Designing a minibinder against a Chloroflexota enoyl-CoA hydratase

The target is an enoyl-CoA hydratase from Chloroflexota, or possibly one domain of it, with this sequence: MTTDFSYRTGDGFSIERHISAEDVKKFAEVVGDLNPIHLDSDFAERSFFKKRLVHGAFLGGLISKVLGMDYPGQGTIYISQNSLFKRPVYVDTTVKVEVKVAEVITAKRRLILDTNILNENNEVCLTGSAVVWIPE

The starting binder is a helical protein of 78 residues: GVDDMTDDELLEAGLKLAIEQADRYNSAEAAEEVLEAPDEDDPLEQIFALYQNALFGSAPPDNERMRELVREYLRRQQ

Modelled complex:
């Protein structure tokens, strides 16, 4: 029998997500970030990245989806998030989105989670933390 | 030598240096502090700032500036 608030340091969740060119196009159109580094293969090929990049904000959206839909899941209130982008995430690749409980603040029903996104070579592309509140 | 590097070799070196610099920071807060006040006399900090600005897509990648900074950095290593 689990209690209403029974999270522990080290608990976590991960999921893989393929990010297609169509996903990136839709995101760019919705938010208005039409920078050609995300959308134009010829432009990206001439850049020092050599390939189109996924928007950093899209990656942030994947973390938000995990926290709100997967772990801790529905009912979770998203208080804050910070991110450090270490490596590019390229369009048409699969990433692993990982969240792990770093600190449990039981009296306030808060969690601090380590949030990471890794590429297909298991290299960290995004690292950071999120603070959430899980009301009763 | 540096003067013999192709444009593409300079860009590849810049990307590698920027990623190595990103790996030195333990937190987003530390990296943000560096990016807010990069040392004008430190080409490696300038390479990292240029990389991060382009990574977020807030400005197009500036290849010529990247090549300039990489040349400056590598010449100081000679």
């Amino acid at each position: 029998m689990t209690t209403d608030f029974s999270y522990r340091t080290g608990d976590g969740f991960s999921i893989e997500r393929h990010i297609s060119a169509e996903d990136v196009k839709k995101f760019a159109e919705v938010v208005g970030d039409l920078n050609p580094i995300h959308l134009d293969s010829d432009f990206a090929e001439r850049s020092f990245f050599k390939k189109r990049l996924v928007h950093g904000a899209f990656l942030g959206g994947l973390i938000s989806k995990v926290l709100g839909m997967d772990y801790p899941g529905q009912g979770t209130i998203y208080i804050s998030q910070n991110s450090l982008f270490k490596r590019p995430v390229y369009v048409d690749t699969t990433v692993k989105v990982e969240v792990k409980v770093a600190e449990v603040i039981t009296a306030k029903r808060r969690l601090i989670l380590d949030t990471n996104i890794l590429n297909e070579n298991n290299e960290v592309c995004l690292t950071g933390s999120a603070v959430v509140w899980i009301p009763e | 030598g540096v003067d013999d590097m192709t444009d593409d070799e300079l860009l590849e070196a810049g990307l590698k240096l920027a990623i190595e610099q990103a790996d030195r920071y333990n937190s987003a807060e530390a990296a943000e502090e560096v990016l807010e006040a990069p040392d004008e006399d430190d080409p490696l900090e300038q390479i990292f700032a240029l990389y991060q600005n382009a990574l977020f897509g807030s400005a197009p990648p500036d290849n010529e500036r990247m090549r300039e900074l990489v040349r400056e950095y590598l010449r100081r290593q000679q």

The site on the target combines a loop bearing Phe48, Phe49 and Lys50 with a strand and loop running from Asn82 to Pro88. All structures and binding effects here are computed, and only experiments could confirm them.

Each variant is built on and compared with the template, the best design so far. Mutated residues belong to the binder, and the partners they touch belong to the target.

Variant 1. Ala22 rests against target Lys86, and Asp23 forms a salt bridge with Arg87. What happens with tyrosine in place of Ala22 and glutamine in place of Asp23? Result: Predicted affinity falls, and no reliable bound arrangement emerges. Crowding by the ring or loss of the charge pair could be responsible.

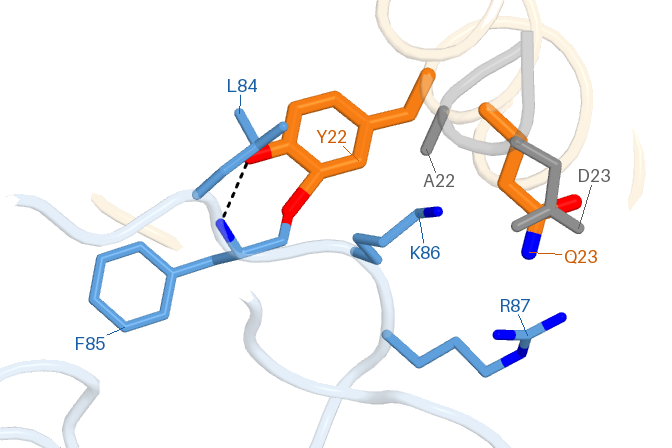
Tyrosine for Ala22 and glutamine for Asp23 near target Lys86 and Arg87, with old side chains gray, new ones orange and target residues blue. In every panel, a dashed line is a polar contact in that particular model; the text follows the consensus of the predictions, so the two can differ.

Variant 2. Ala22 touches target Lys86, while Ala54 lies against Phe48 and Phe49. How does the binder fare with glutamate in place of Ala22 and methionine in place of Ala54? Result: It is predicted to bind worse, and its placement is uncertain. Glutamate could in principle pair with lysine, but either longer side chain may lack room.

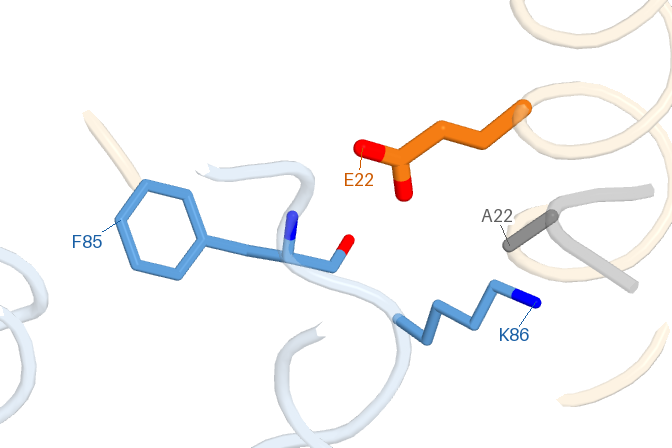
Glutamate for Ala22, beside target Phe85 and Lys86.

Variant 3. Ala28, in the second helix, contacts target Ser83 and Leu84. What does proline in place of Ala28 do? Result: The modelled interaction gets weaker, with no well-defined complex. Proline lacks a backbone NH and restricts the chain, which may disturb the fit against the target strand.

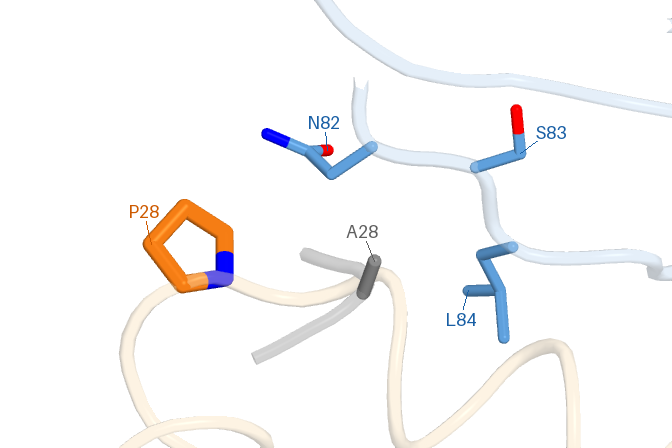
Proline for Ala28, overlaid on the template's pose, with target Asn82, Ser83 and Leu84.

Variant 4. Phe56, in the third helix, leans on target Phe85. What is the effect of alanine in place of Phe56? Result: Predicted affinity rises, and this becomes the template. Alanine still meets Phe85, while binder Gln52 gains packing against Phe85 and Leu55 against Arg87. Binder Leu15 loses Phe49, and Gly57 loses its backbone hydrogen bond to Asn35. Removing the ring may let the helix settle more comfortably.

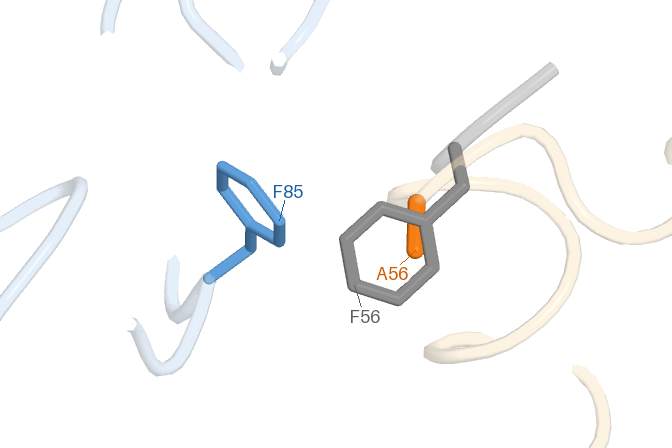
Alanine for Phe56, next to target Phe85.

Variant 5. Leu15 now only grazes target Phe48, while Met66 in the fourth helix packs against that ring. What follows from valine in place of Leu15 and arginine in place of Met66? Result: Predicted affinity falls sharply, and the binder cannot be placed with confidence. A charge may suit this greasy contact poorly, or valine may weaken the first helix.

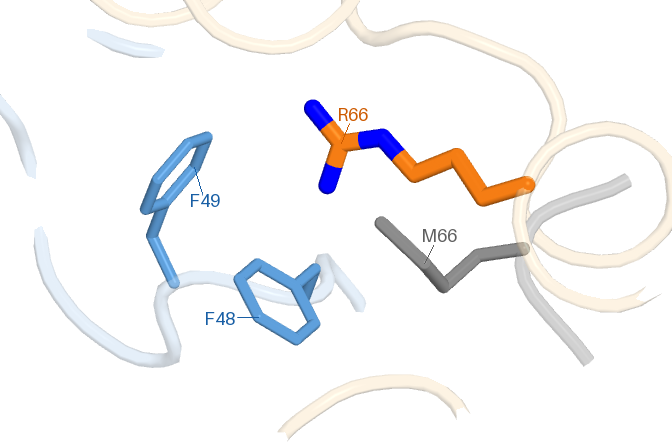
Arginine for Met66, near target Phe48 and Phe49.

Variant 6. Leu11 touches target Phe48, and Tyr51 contacts Phe49 while hydrogen bonding to the Lys86 backbone. What about methionine in place of Leu11 and phenylalanine in place of Tyr51? Result: The modelled interaction gets stronger, and both mutations are carried forward. Met11 keeps Phe48, and Phe51 nestles against Phe49, Lys86 and Pro88. Binder Leu15 regains Phe49, Asp23 pairs with Lys86 and Ala28 reaches Asn82, although Ala54 loses Phe48. A wholly nonpolar ring may suit this hydrophobic spot, but neither mutation is tested alone.

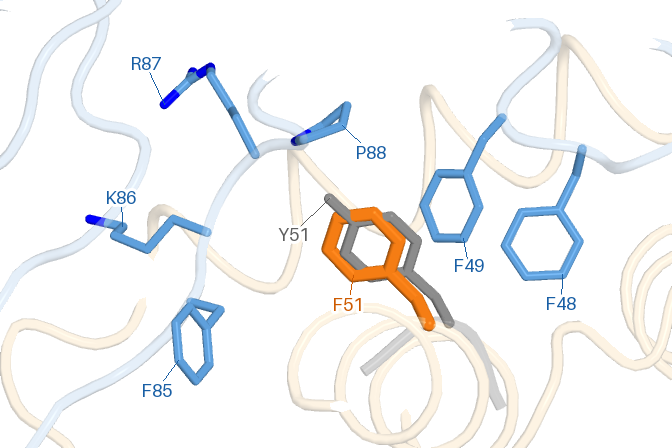
Phenylalanine for Tyr51, among target Phe49, Lys86 and Pro88.

Variant 7. Gln52 touches target Phe85 and hydrogen bonds to its backbone, while Leu55 contacts Phe49, Phe85, Arg87 and Pro88. How do phenylalanine in place of Gln52 and alanine in place of Leu55 perform? Result: The variant is predicted to bind far worse and has no dependable pose. Alanine probably leaves a gap where leucine joins the two halves of the site, though the new ring could also interfere.

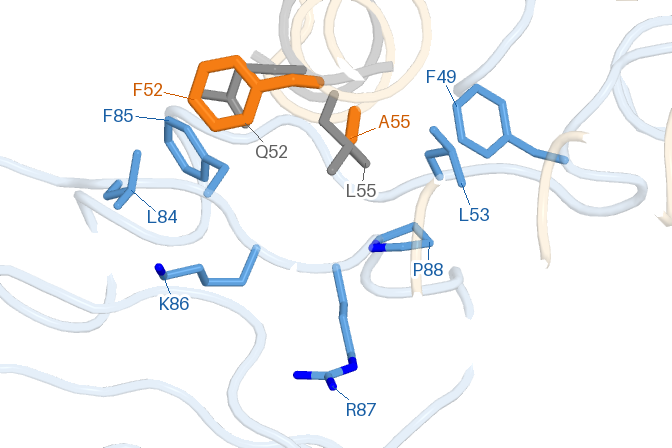
Alanine for Leu55 and phenylalanine for Gln52, with target Phe49, Phe85, Arg87 and Pro88.

Variant 8. Asn26 brushes target Thr127, and the binder's own Phe48 brushes Leu84. What comes of glutamate in place of Asn26 and tyrosine in place of Phe48? Result: The pair is expected to hurt. Glu26 finds no steady partner, and Tyr48 remains marginal. Binder Ala54 regains target Phe48, but Asp23 loses its bridge to Lys86 and Ala28 leaves Asn82, hinting at an unfavorable shift along the strand.

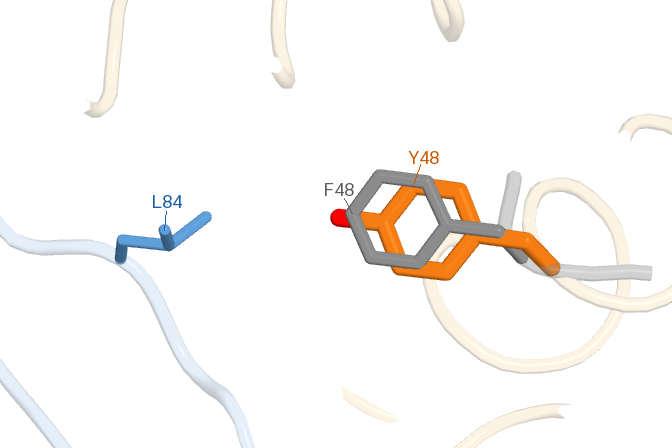
Tyrosine for binder Phe48, beside target Leu84.

Variant 9. Pro60, in a loop, lightly touches target Asn35. Does lysine in place of Pro60 change anything? Result: Predicted affinity falls. Lysine only skims Asn35, Pro36 and Phe43, while binder Ala28 loses Asn82, Ala31 loses Leu84 and Phe51 loses Pro88. Proline's stiffness may matter more than its contacts.

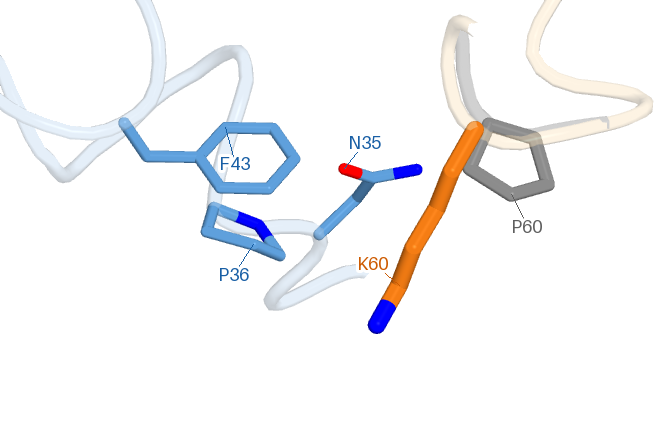
Lysine for Pro60, near target Asn35, Pro36 and Phe43.

Variant 10. Ile19 lies against target Arg87, and the loop residue Ser27 just reaches Leu84. What happens with tyrosine in place of Ile19 and leucine in place of Ser27? Result: The modelled interaction gets much weaker. Tyr19 keeps Arg87 and adds Pro88, and Leu27 spreads over Asn82, Ser83, Leu84, Gly128 and Ser129. However, binder Asp23 loses Lys86, Ala28 loses Asn82 and Ala31 loses Leu84. The added bulk may push the second helix off the strand.

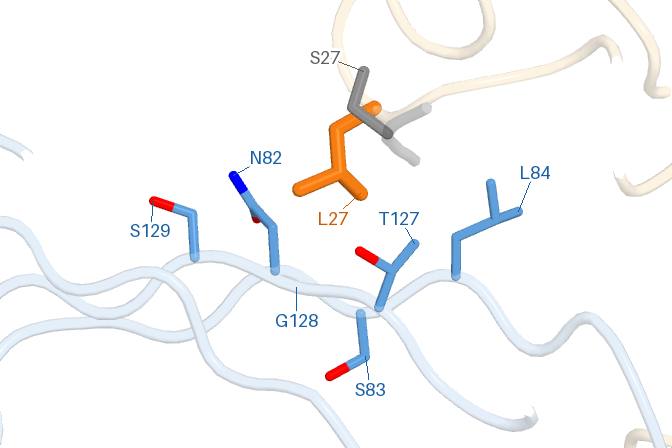
Leucine for Ser27, with target Asn82 to Leu84 and Thr127 to Ser129.

Variant 11. The backbone of Tyr25 hydrogen bonds to target Lys86, and Ala31 touches Leu84. What is the effect of phenylalanine in place of Tyr25 and glycine in place of Ala31? Result: Predicted affinity falls steeply. Phe25 keeps the bond, but Gly31 makes no lasting contact, and binder Ala28 leaves Asn82. Glycine removes a methyl group and tends to loosen helices, a plausible cause, though the missing tyrosine hydroxyl may also count.

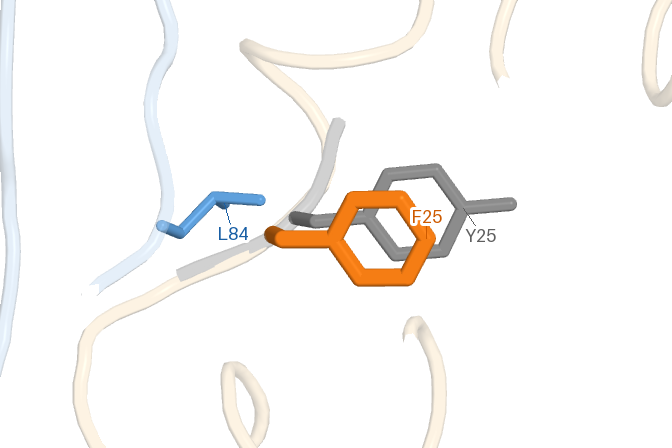
Phenylalanine for Tyr25, near target Leu84.

Variant 12. Ala28 meets target Asn82 and Ser83, and Leu55 sits among Phe49, Phe85, Arg87 and Pro88. How does methionine in place of each fare? Result: The design is predicted to bind much worse. Met28 touches Ser83 and Leu84, Met55 keeps leucine's partners, and binder Tyr25 loses its bond to Lys86. Extra length at 28 may displace the nearby loop, or flexible methionine may fit less snugly at 55.

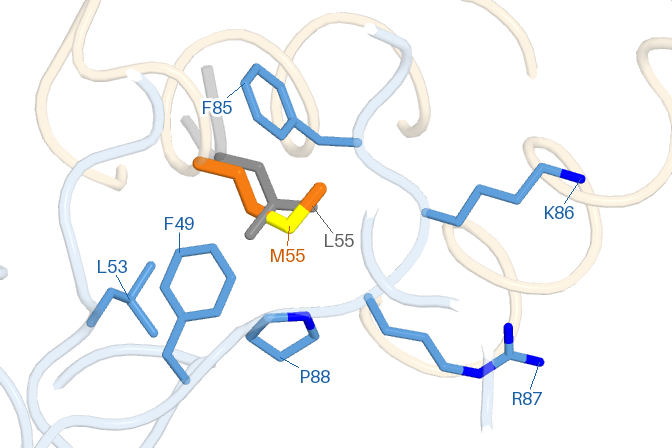
Methionine for Leu55, among target Phe49, Phe85, Arg87 and Pro88.

Variant 13. Asp8 forms a salt bridge with target Lys50, and Ala22 contacts Lys86. What do tryptophan in place of Asp8 and tyrosine in place of Ala22 do? Result: They are expected to hurt badly, and no trustworthy pose is found. As in variant 1, a larger residue at 22 accompanies removal of a salt-bridging aspartate, so the two explanations remain entangled.

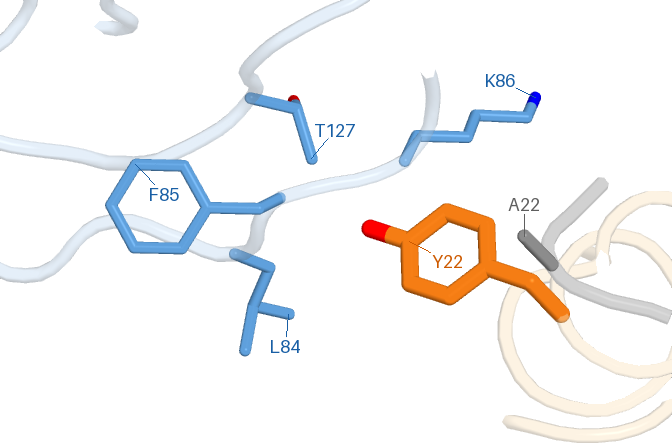
Tyrosine for Ala22, with target Leu84, Phe85, Lys86 and Thr127.

Variant 14. Phe51 contacts target Phe49, Lys86 and Pro88, while Asp62 grazes Phe48. What follows from tyrosine in place of Phe51 and valine in place of Asp62? Result: The modelled interaction gets far weaker, and its geometry is uncertain. Together with variant 6, this suggests that a hydroxyl is unwelcome at 51, although valine could instead upset the binder's loop.

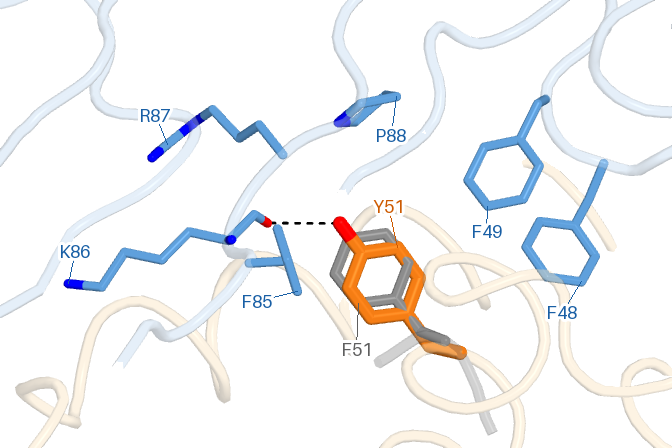
Tyrosine for Phe51, beside target Phe49, Lys86 and Pro88.

Variant 15. Gln52 both touches and hydrogen bonds to target Phe85, and Ala54 rests on Phe49. What happens with valine in place of each? Result: Predicted affinity rises, and both valines enter the template. Val52 gives up the bond and scarcely reaches Phe85, Val54 stays on Phe49, and binder Pro61 loses Phe49. These contacts do not explain the gain, but they suggest that losing the glutamine's bond is not what harms variant 7.

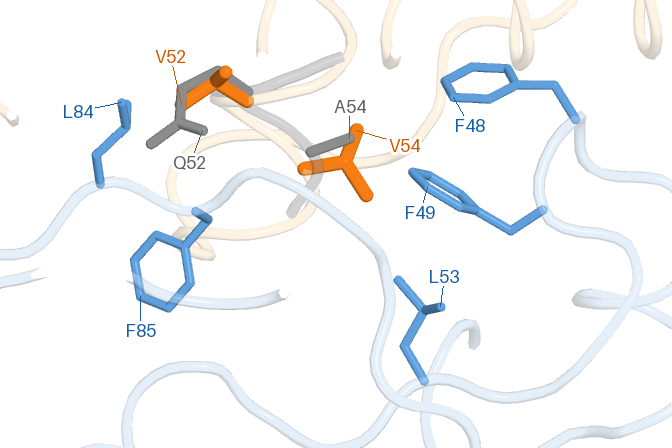
Valines for Ala54 and Gln52, with target Phe48, Phe49 and Phe85.

Variant 16. In this template, neither Pro60 nor the terminal Gln78 has a steady target partner. What about lysine in place of Pro60 and glutamate in place of Gln78? Result: The variant is predicted to bind worse. Lys60 merely brushes Asn35 and Pro36, and Glu78 remains unengaged. The echo of variant 9 points toward loss of the proline.

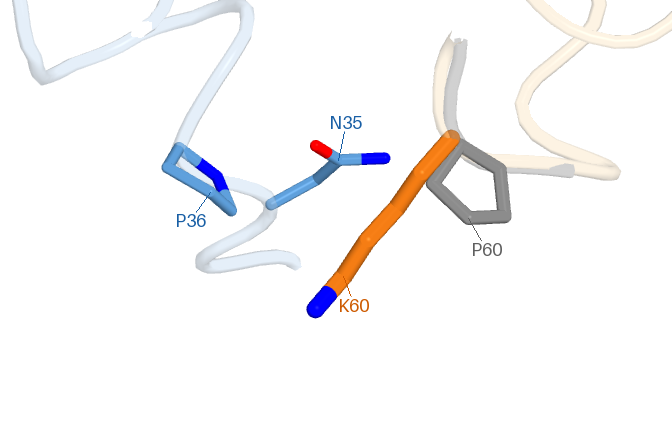
Lysine for Pro60, next to target Asn35 and Pro36.

Variant 17. Tyr25 bonds through its backbone to target Lys86, and binder Phe48 skims Leu84. How do isoleucine in place of Tyr25 and tyrosine in place of Phe48 perform? Result: There is a large fall in predicted affinity. Ile25 settles on Leu84 without the backbone bond, and Tyr48 only grazes Leu84 and Phe85. Binder Val54 gains Ile37, but Ala31 loses Leu84. Branched isoleucine may reshape the loop, though Tyr48 also features in the setback of variant 8.

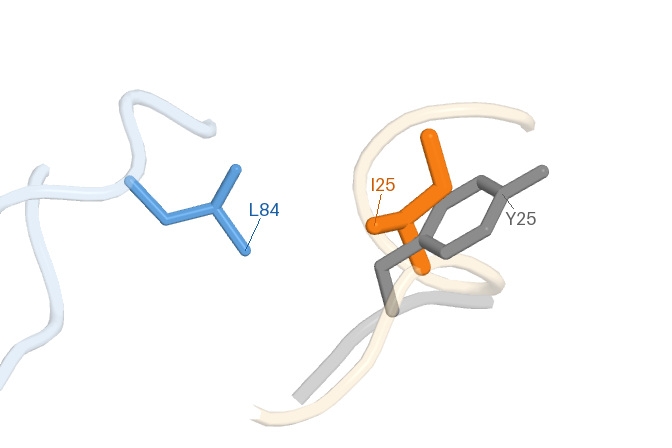
Isoleucine for Tyr25, beside target Leu84.

Variant 18. Leu55 touches target Phe49, Phe85, Arg87 and Pro88, while Pro60 has no stable contact. What comes of tryptophan in place of Leu55 and leucine in place of Pro60? Result: The modelled interaction gets much weaker. Trp55 loses Phe49 and binder Ala56 loses Phe85, although Leu60 gains Pro36 and Phe51 gains Arg87. Tryptophan may be too large for this spot, and the loop may again miss its proline.

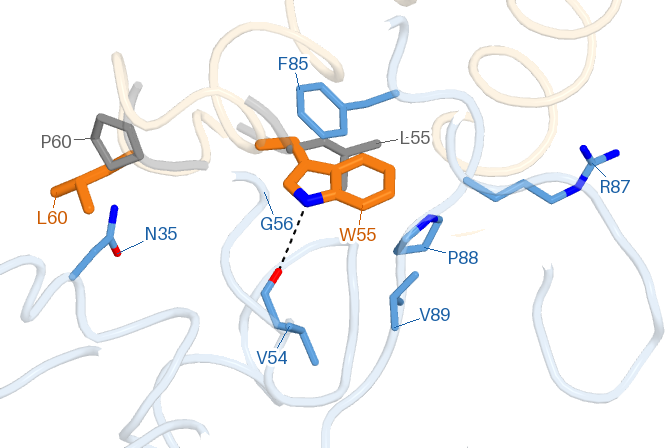
Tryptophan for Leu55 and leucine for Pro60, with target Asn35, Phe85, Arg87 and Pro88.

Variant 19. Ala30 has no steady partner, and Leu50 just reaches target Phe48. What is the effect of glutamate in place of Ala30 and isoleucine in place of Leu50? Result: Predicted affinity is about unchanged, so the template stays. Glu30 remains free of the target, and Ile50 packs against Phe48, apparently with little net benefit.

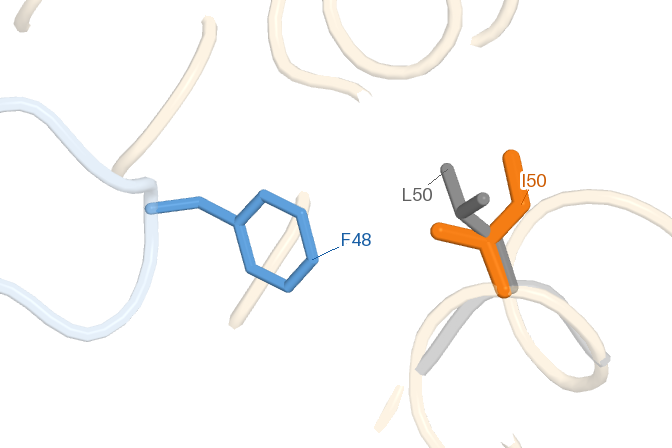
Isoleucine for Leu50, near target Phe48.

The best design is variant 15, which carries Met11, Phe51, Val52, Val54 and Ala56. It has a confidently modelled interface and is predicted to bind far better than the start.

Its sequence is: GVDDMTDDELMEAGLKLAIEQADRYNSAEAAEEVLEAPDEDDPLEQIFALFVNVLAGSAPPDNERMRELVREYLRRQQ

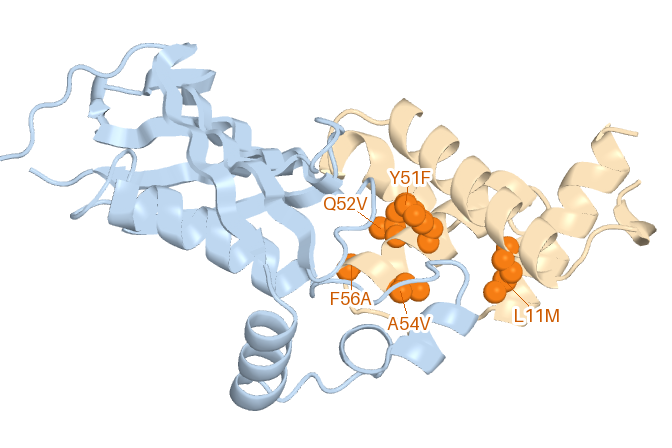
The whole final complex, with the target pale blue, the binder pale orange and side chains that differ from the start as orange spheres.

The predictions favor a nonpolar, closely fitted third helix. Binder Phe51 and Leu55 span the space from target Phe49 to Pro88, supported by Val54 on Phe49 and a small Ala56 on Phe85. Only Ala56 is shown to help predicted binding by itself, since the other retained mutations arrive in pairs. Binder Met11, Pro61 and Met66 cover target Phe48, Leu15 meets Phe49, and Ile19 lies along Arg87.

Around this core, the favored design keeps salt bridges from binder Asp8 to Lys50 and Asp23 to Arg87. It also keeps hydrogen bonds from the Tyr25 backbone to Lys86 and from Asn63 to the backbones of Arg46 and Phe48.

Mostly on the evidence of paired mutations, the predictions favor alanine at binder positions 22, 28 and 31 and proline at 60. They argue against replacing Leu55, adding a hydroxyl at 48 or 51, placing a charge at 66, or crowding the target strand with bulky side chains, even when these add contacts.